# Mutating a minibinder against Rpl27a

The binder covered a patch of Rpl27a, a ribosomal protein from Enterocytozoonidae, made mostly of strands and loops. Hydrophobic side chains lay there alongside lysines, an arginine and exposed backbone groups. Every structure and outcome below was computed, and none was measured in a laboratory.

Target sequence: MIFEKNMIVVMTKGRMASKKAVVLSVIDESYVIVAGINRIPYKVKEHMAEWQKKKAEKFLTFVKRVNVKHLIATRYVLETSLPNIVEGKDISNVAVKSEVNKEANKVLKEVLDSNECAFLFKEMNIKA

Starting binder, 80 residues: GEEESSEKLEEIIDEIYEYLIIMIIKIRQALESGDADEEIILNKKKIQKIVELILEEVDKVKSIKDAKEFLRIVKQLFNQ

Modelled complex:
């Protein structure tokens, strides 16, 4: 399977296993940089406490360099080409990674709000 | 309409796709926990390859009837 920018992938290993992500950049045959979805907003209900309402509204993303062996490629590709937010940046540096993630968060929130790719924002429920 | 039928087909295909992906993840996690003997490991790797091949074939399903039957079979496999 060939991994390409804007391809939707699924993480299979580590803390983010089962999380969906999009390929931001292909480094080589073994590694890509992805922006993934950690938490999507869920419906705020009137009976929720204030701290629960704030938690429900959070949209959390991550950026990570990942070995392709730990990804499943999917048939889904984003129609809107993502900006090249990782170009020339070394995400092994924590501050740079945080900055890239802030940019990725903004871009992915726009994709969520536009309802462009429902698969990316649909959480998979892995039950025992 | 034809557009409505295409949307229903895509929904069924997406559901099949998600079940197959979850199966692959569970198999990979089982292989990584990794205290099984070699015969069990080889069997799980064969099953993983079969599910990955099935995943590539999902897009070829063109009718709602075939997609519903495919989904039924996949759900049975998932619940084993």
């Amino acid at each position: 399977m060939i991994f390409e920018k804007n391809m939707i992938v699924v993480m299979t290993k580590g803390r983010m296993a089962s999380k969906k992500a999009v390929v931001l950049s292909v480094i080589d045959e073994s590694y890509v940089i992805v922006a993934g979805i950690n938490r999507i907003p869920y419906k705020v209900k009137e009976h929720m406490a204030e701290w629960q309402k704030k938690k429900a509204e959070k949209f959390l993303t991550f950026v990570k360099r990942v070995n392709v062996k730990h990804l499943i490629a999917t048939r889904y590709v984003l129609e809107t080409s993502l900006p090249n937010i990782v170009e020339g940046k070394d995400i092994s540096n924590v501050a740079v990674k945080s900055e890239v993630n802030k940019e990725a968060n903004k871009v992915l929130k726009e994709v969520l709000d536009s309802n462009e790719c429902a698969f990316l924002f649909k959480e998979m429920n892995i039950k025992a | 309409g034809e557009e409505e039928s295409s949307e229903k087909l895509e929904e069924i295909i997406d559901e099949i796709y998600e079940y197959l992906i979850i199966m692959i993840i569970k198999i990979r996690q089982a292989l990584e926990s990794g205290d099984a003997d070699e015969e069990i490991i080889l069997n799980k790797k064969k099953i993983q390859k079969i599910v990955e091949l099935i995943l590539e074939e999902v897009d070829k399903v063109k009718s709602i009837k075939d997609a519903k039957e495919f989904l039924r079979i996949v759900k049975q496999l998932f619940n084993q």

The binder met this surface mainly through its first helix. Binder Y17, I21, I22, I24 and I25 supplied much of the packing, while binder E10, D14 and, from the second helix, D59 formed salt bridges with target R75. Each design was made from the best one so far, called the reference, and compared with it.

## Design 1: Y17N and I21V

With Y17N and I21V, predicted binding came out weaker than for the reference. On the first helix, Y17 had rested against target T74, R75, Y76 and F119 and hydrogen-bonded to the R75 backbone, while I21 had met target V10, I72 and M124. The variant could not be placed reliably. Shrinking both side chains probably cost packing, though their effects were not separated.

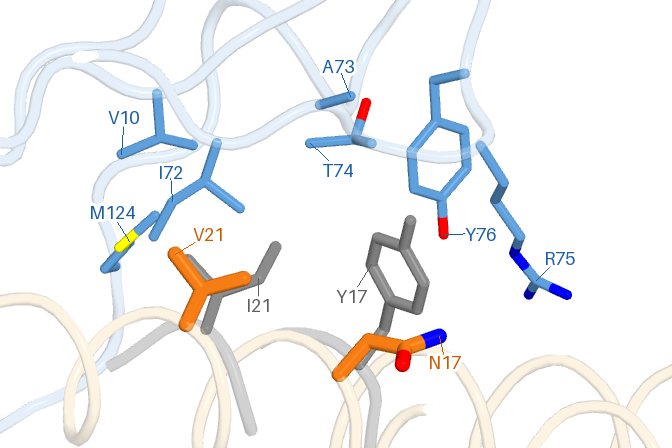
Y17N and I21V near target V10, I72, R75 and Y76, with old side chains gray, new ones orange and target residues blue. These views use one predicted model apiece and draw its polar contacts as dashes; the text follows the consensus of the predictions, so the two can differ.

## Design 2: Y17H and Q29S

The binder was changed by Y17H and Q29S, and predicted binding was impaired. Q29, farther along the first helix, had only grazed target T12 and A17. No dependable pose emerged. Histidine, like asparagine, may have lacked the reach and surface of tyrosine, but Q29S could also have contributed.

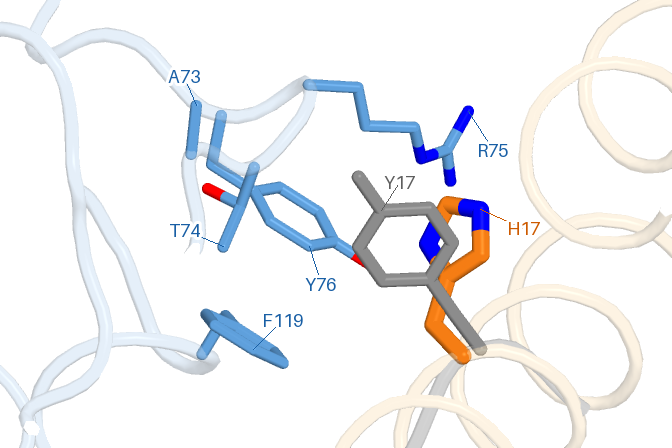
Y17H, overlaid on the reference pose, near target T74, R75, Y76 and F119.

## Design 3: E18P

E18P, when placed in the reference, left predicted binding about where it was. E18 had formed salt bridges with target K20 and K122; proline lay against target M124 and I126 instead. Binder Y19 and F78 gained contact with I126 as binder I25 lost it, and binder R28 stopped packing against target T12. The new packing may have offset the losses. Like later neutral changes, E18P was not kept.

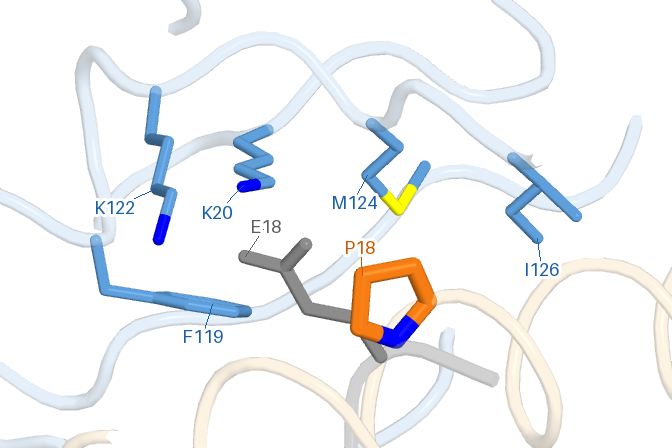
E18P among target K20, K122, M124 and I126.

## Design 4: I13D and K26W

The consequence of I13D and K26W for complex formation was a predicted loss. Both sat on the first helix, where I13 had brushed target R75 and K26 had leaned on target I126. Without a trustworthy pose, neither the added charge nor the bulky ring could be singled out.

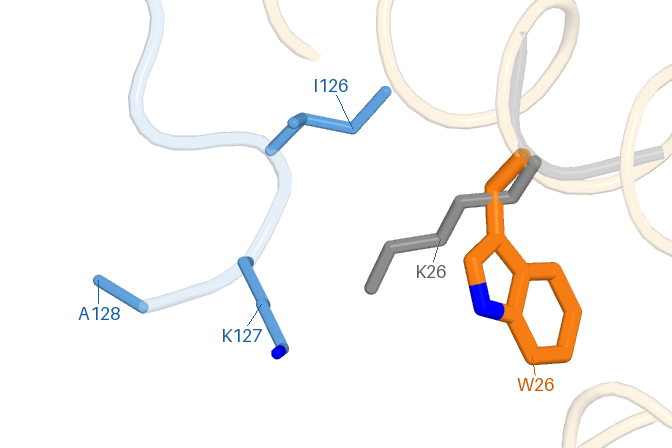
K26W beside target I126, K127 and A128.

## Design 5: D14Q and E18D

Next came D14Q and E18D, and computed affinity was roughly maintained. Position 14 traded its salt bridge to target R75 and its contacts with Y76 for packing against target F119, while binder E10 took up a hydrogen bond to Y76. The shorter D18 still paired with target K20 and met M124, but lost K122. The polar contacts seemed able to rearrange at little cost.

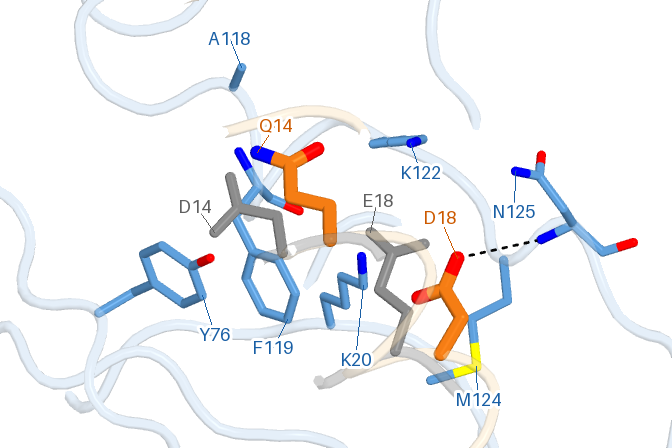
D14Q and E18D near target K20, Y76, F119, K122 and M124.

## Design 6: I25L and R28F

I25L and R28F gave a binder predicted to be on par with the reference. Leucine kept the contacts of I25 with target T12, S18 and I126 and added V10, I72 and M124. One helical turn along, F28 still touched target T12 but lost arginine's hydrogen bond to the target L71 backbone. A gain and a loss may have cancelled.

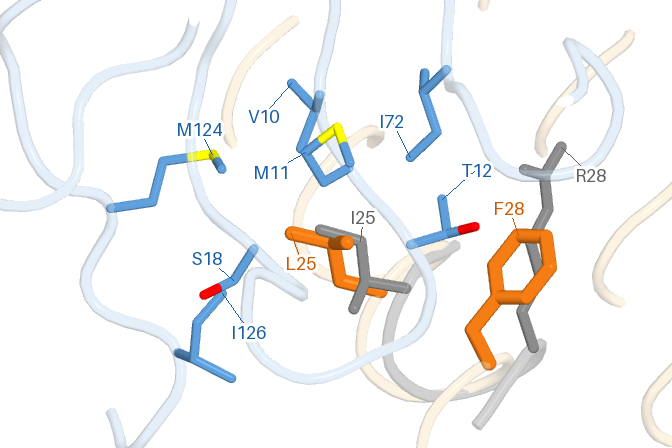
I25L and R28F with target V10, T12, S18, I72, M124 and I126.

## Design 7: I40E

With I40E, modelled binding came out about equal to that of the reference. Neither side chain at this second-helix position made lasting contact with the target, which probably explained why a new charge mattered little.

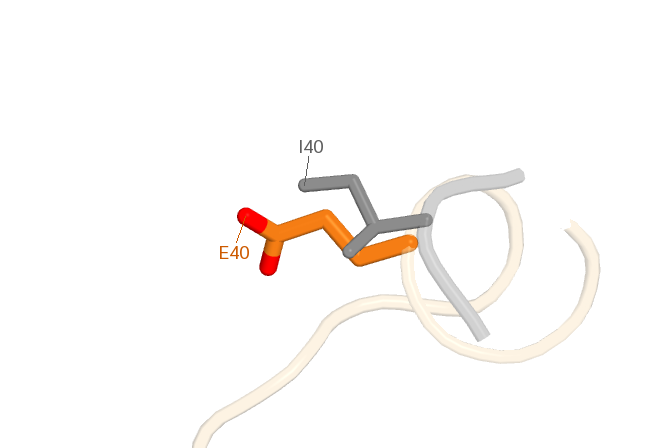
I40E, with no target residue close enough to be drawn.

## Design 8: I25P and R28G

The binder received I25P and R28G, and weaker predicted binding followed. Both original side chains had touched target T12, and R28 had bonded to the target backbone. The variant had no reliable placement. Proline and glycine tend to destabilize helices, so the pair may have disturbed the binding helix as well as removing contacts.

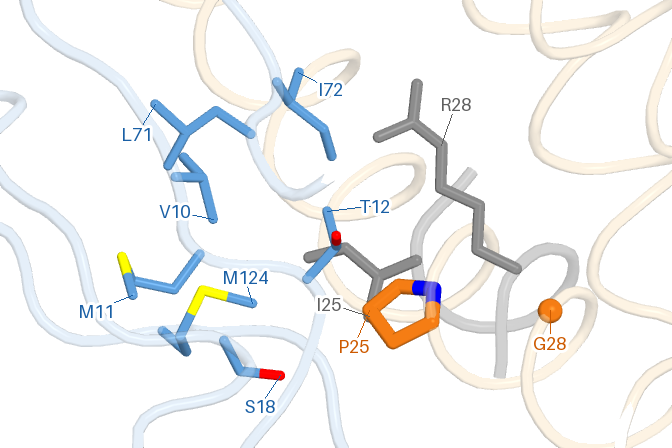
I25P and R28G near target T12, S18, L71 and I72.

## Design 9: E10K and I21E

E10K and I21E, introduced into the reference, shifted predicted binding sharply for the worse. No convincing complex was obtained. E10K reversed a charge that had paired with target R75, and I21E put a carboxylate where isoleucine had met hydrophobic target V10, I72 and M124. Either change was chemically capable of doing harm.

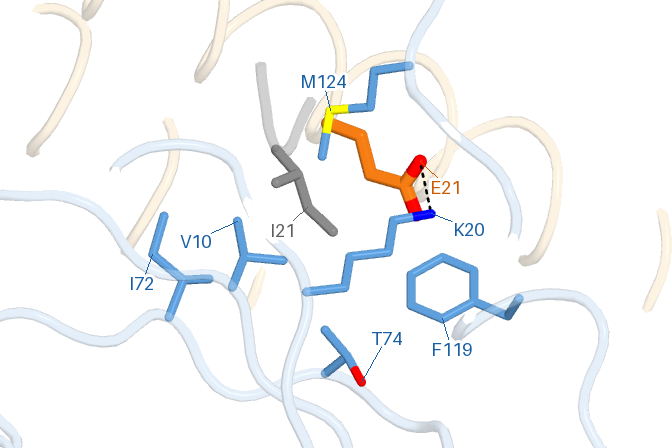
I21E near target V10, K20, I72 and M124.

## Design 10: E10K

E10K was then made alone, and expected affinity held about steady. The salt bridge to target R75 disappeared, and lysine found no stable partner on the target. That bridge therefore seemed dispensable, pointing to I21E as the main cause of the preceding loss, plausibly through the cost of burying a charge.

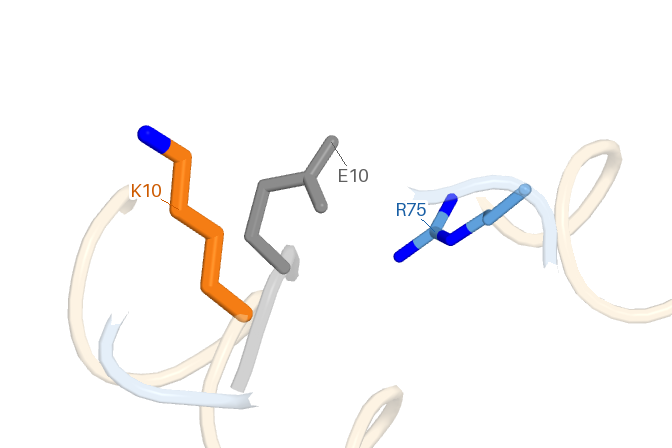
E10K beside target R75.

## Design 11: I25V and Q29I

I25V and Q29I gave a binder predicted to be far better, and it became the reference. V25 left target T12 and S18 for the hydrophobic V10, I72 and M124, keeping I126. I29 settled against target T12, A17 and S18, where glutamine had made only glancing contact. Binder R28 gained target I72, binder E32 moved from target K13 to T12, and binder I21 lost target V10. The branched side chains may have shared this surface more effectively, though neither mutation was tested alone.

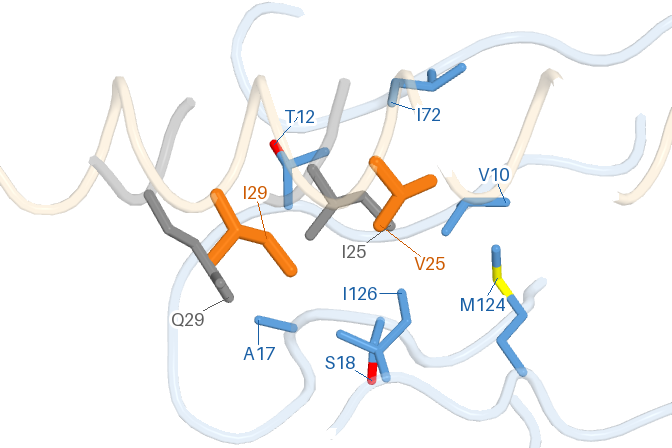
I25V and Q29I with target V10, T12, A17, S18, I72, M124 and I126.

## Design 12: E39A

With E39A, computed binding roughly matched that of the new reference. Neither glutamate nor alanine at this second-helix site engaged the target steadily, as at neighbouring position 40.

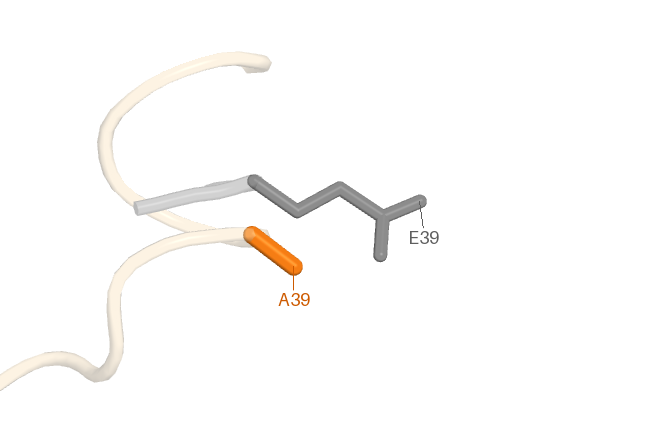
E39A, with no target residue within drawing range.

## Design 13: E18R, I22Y and I29M

The binder was altered by E18R, I22Y and I29M, and predicted binding was severely impaired. The variant lacked a dependable pose. E18 had paired with target K122, which arginine might repel. Tyrosine might have crowded target M124 and I126, and flexible methionine might have fitted target T12, A17 and S18 less well than isoleucine. These possibilities remained unresolved.

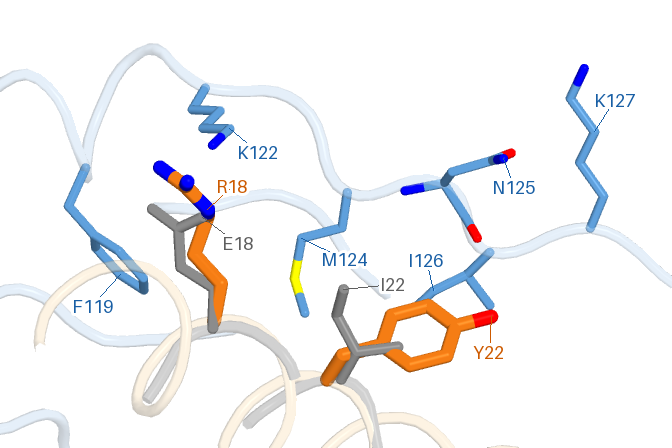
E18R and I22Y, overlaid on the reference pose, near target F119, K122, M124 and I126.

## Design 14: I22H

I22H, when placed in the reference, shifted predicted binding favorably and was carried forward. Histidine lay against target M124 and I126, just as isoleucine had, so the contacts did not explain the gain. A compact, partly polar ring may simply have suited this target loop.

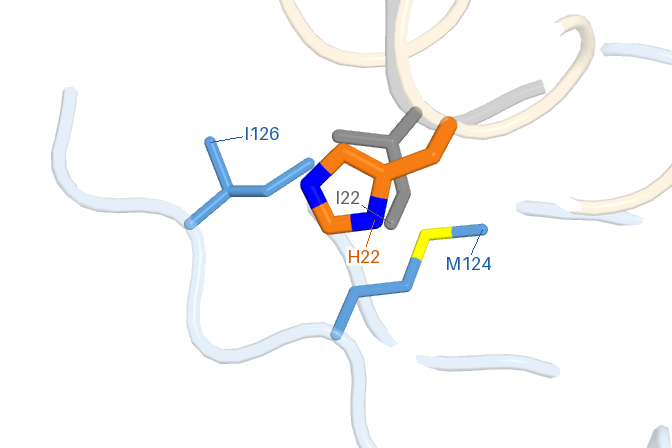
I22H beside target M124 and I126.

## Design 15: K26W and E32Y

For K26W and E32Y, the modelled consequence was a large loss of binding. W26 stayed against target I126 and added a hydrogen bond to its backbone. Y32, late in the first helix, touched target T12 and K13 but lost glutamate's hydrogen bond to T12. That loss or the added bulk could have been responsible. K26W had now appeared in two poorer designs, though never alone.

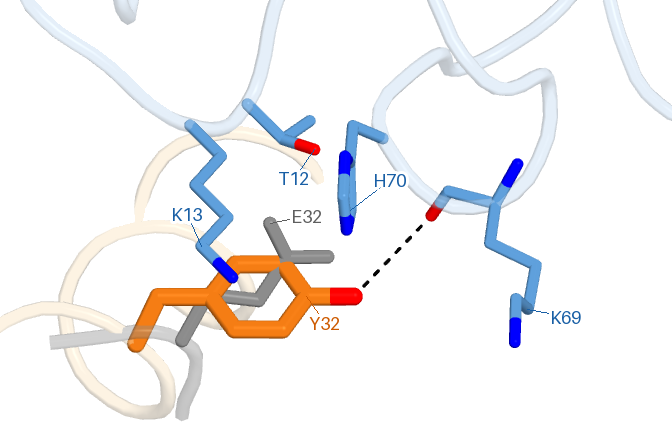
E32Y near target T12, K13, K69 and H70.

## Design 16: K26R, E32R and D59N

K26R, E32R and D59N came next, and predicted affinity worsened greatly. R26 scarcely reached target I126, while R32 bonded to the target T12 backbone and lay against K13. N59 reduced the salt bridge with target R75 to a hydrogen bond. Despite some new packing elsewhere, binder I29 lost target T12 and S18, and binder R28 lost a bond to the target K69 backbone. The more positive charge may have suited these basic surroundings poorly.

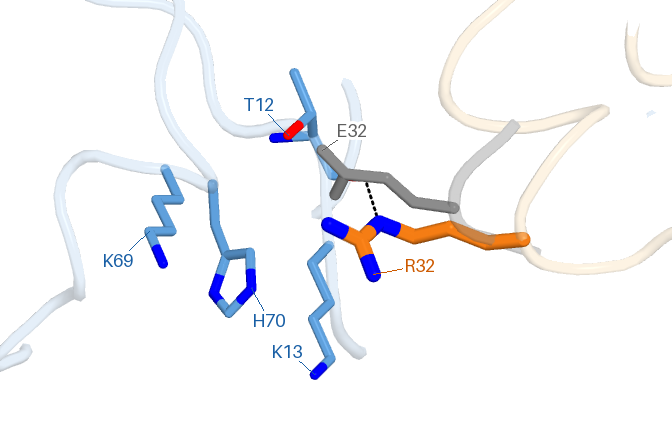
E32R near target T12, K13, K69 and H70.

## Design 17: K26A, E32N and D35R

K26A, E32N and D35R gave a binder expected to outperform the reference, and all were kept. Alanine preserved the contact with target I126. N32 hydrogen-bonded to both the side chain and backbone of target T12 and rested against K13. In a binder loop, R35 just reached target A128, whereas aspartate had made no steady contact. The short amide at 32 plausibly fitted T12 well, but the gain belonged to the combination.

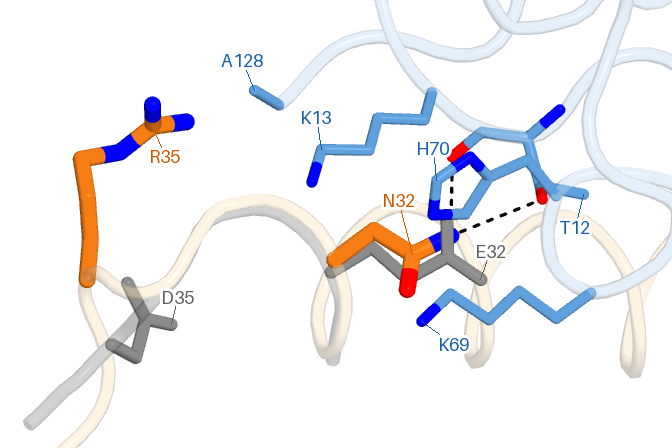
E32N and D35R near target T12, K13 and A128.

## Design 18: I29V

With I29V, predicted binding came out about equal, and the reference stayed. Valine retained target T12 and A17, gave up S18 and I126, and met A128. Binder R35 gained a hydrogen bond to the target A128 backbone, while binder D14 lost one to target Y76. These exchanges apparently balanced.

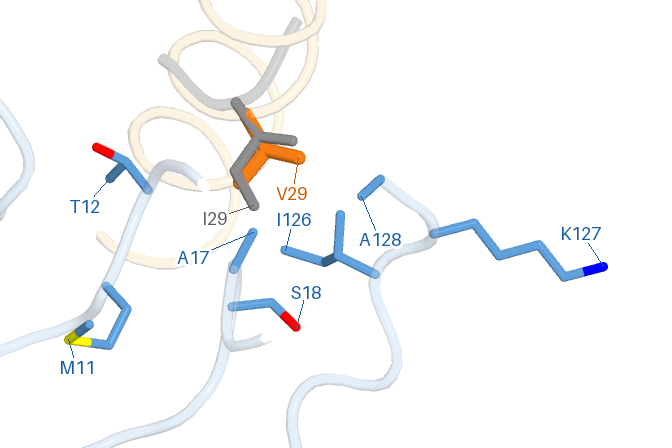
I29V among target T12, A17, S18, I126 and A128.

## The resulting binder

Design 17 was the best overall, carrying I22H, I25V, K26A, Q29I, E32N and D35R. It was predicted to bind far better than the start, and its interface was modelled with confidence.

Final sequence: GEEESSEKLEEIIDEIYEYLIHMIVAIRIALNSGRADEEIILNKKKIQKIVELILEEVDKVKSIKDAKEFLRIVKQLFNQ

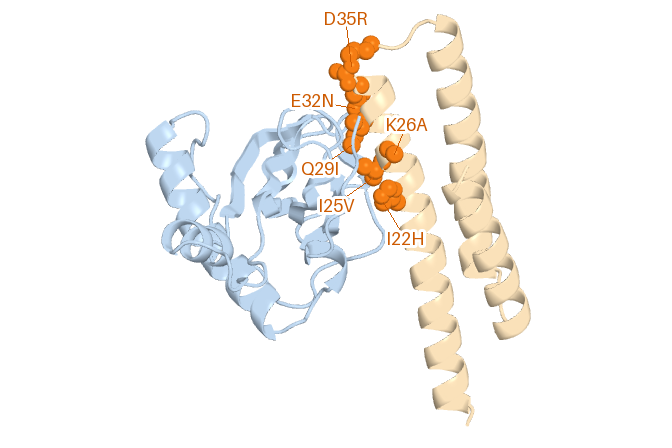
The whole final complex, with the target pale blue, the binder pale orange and side chains that differ from the start as orange spheres.

## What the predictions favored

The predictions favored a helix presenting branched hydrophobic side chains: binder V25 against target V10, I72, M124 and I126, and isoleucine or valine at 29 against target T12 and A17. Binder I24 and R28 added packing against target I72. Histidine was preferred to isoleucine at binder position 22, and the best combination had a small residue at 26 and a short hydrogen-bonding amide at 32.

Earlier in the helix, the favored binder kept the aromatic Y17 against target T74, R75 and Y76. Acidic binder D14 and D59 paired with target R75, and E18 with target K122, although positions 14 and 18 tolerated some substitution. The single changes at binder positions 10, 39 and 40 made little difference.

The clearest thing to avoid was an acidic residue at binder position 21. On evidence from combined mutations only, the predictions also disfavored replacing binder Y17, pairing proline at 25 with glycine at 28, combining arginine at 18 with tyrosine at 22 and methionine at 29, and placing large aromatics or arginines at 26 and 32.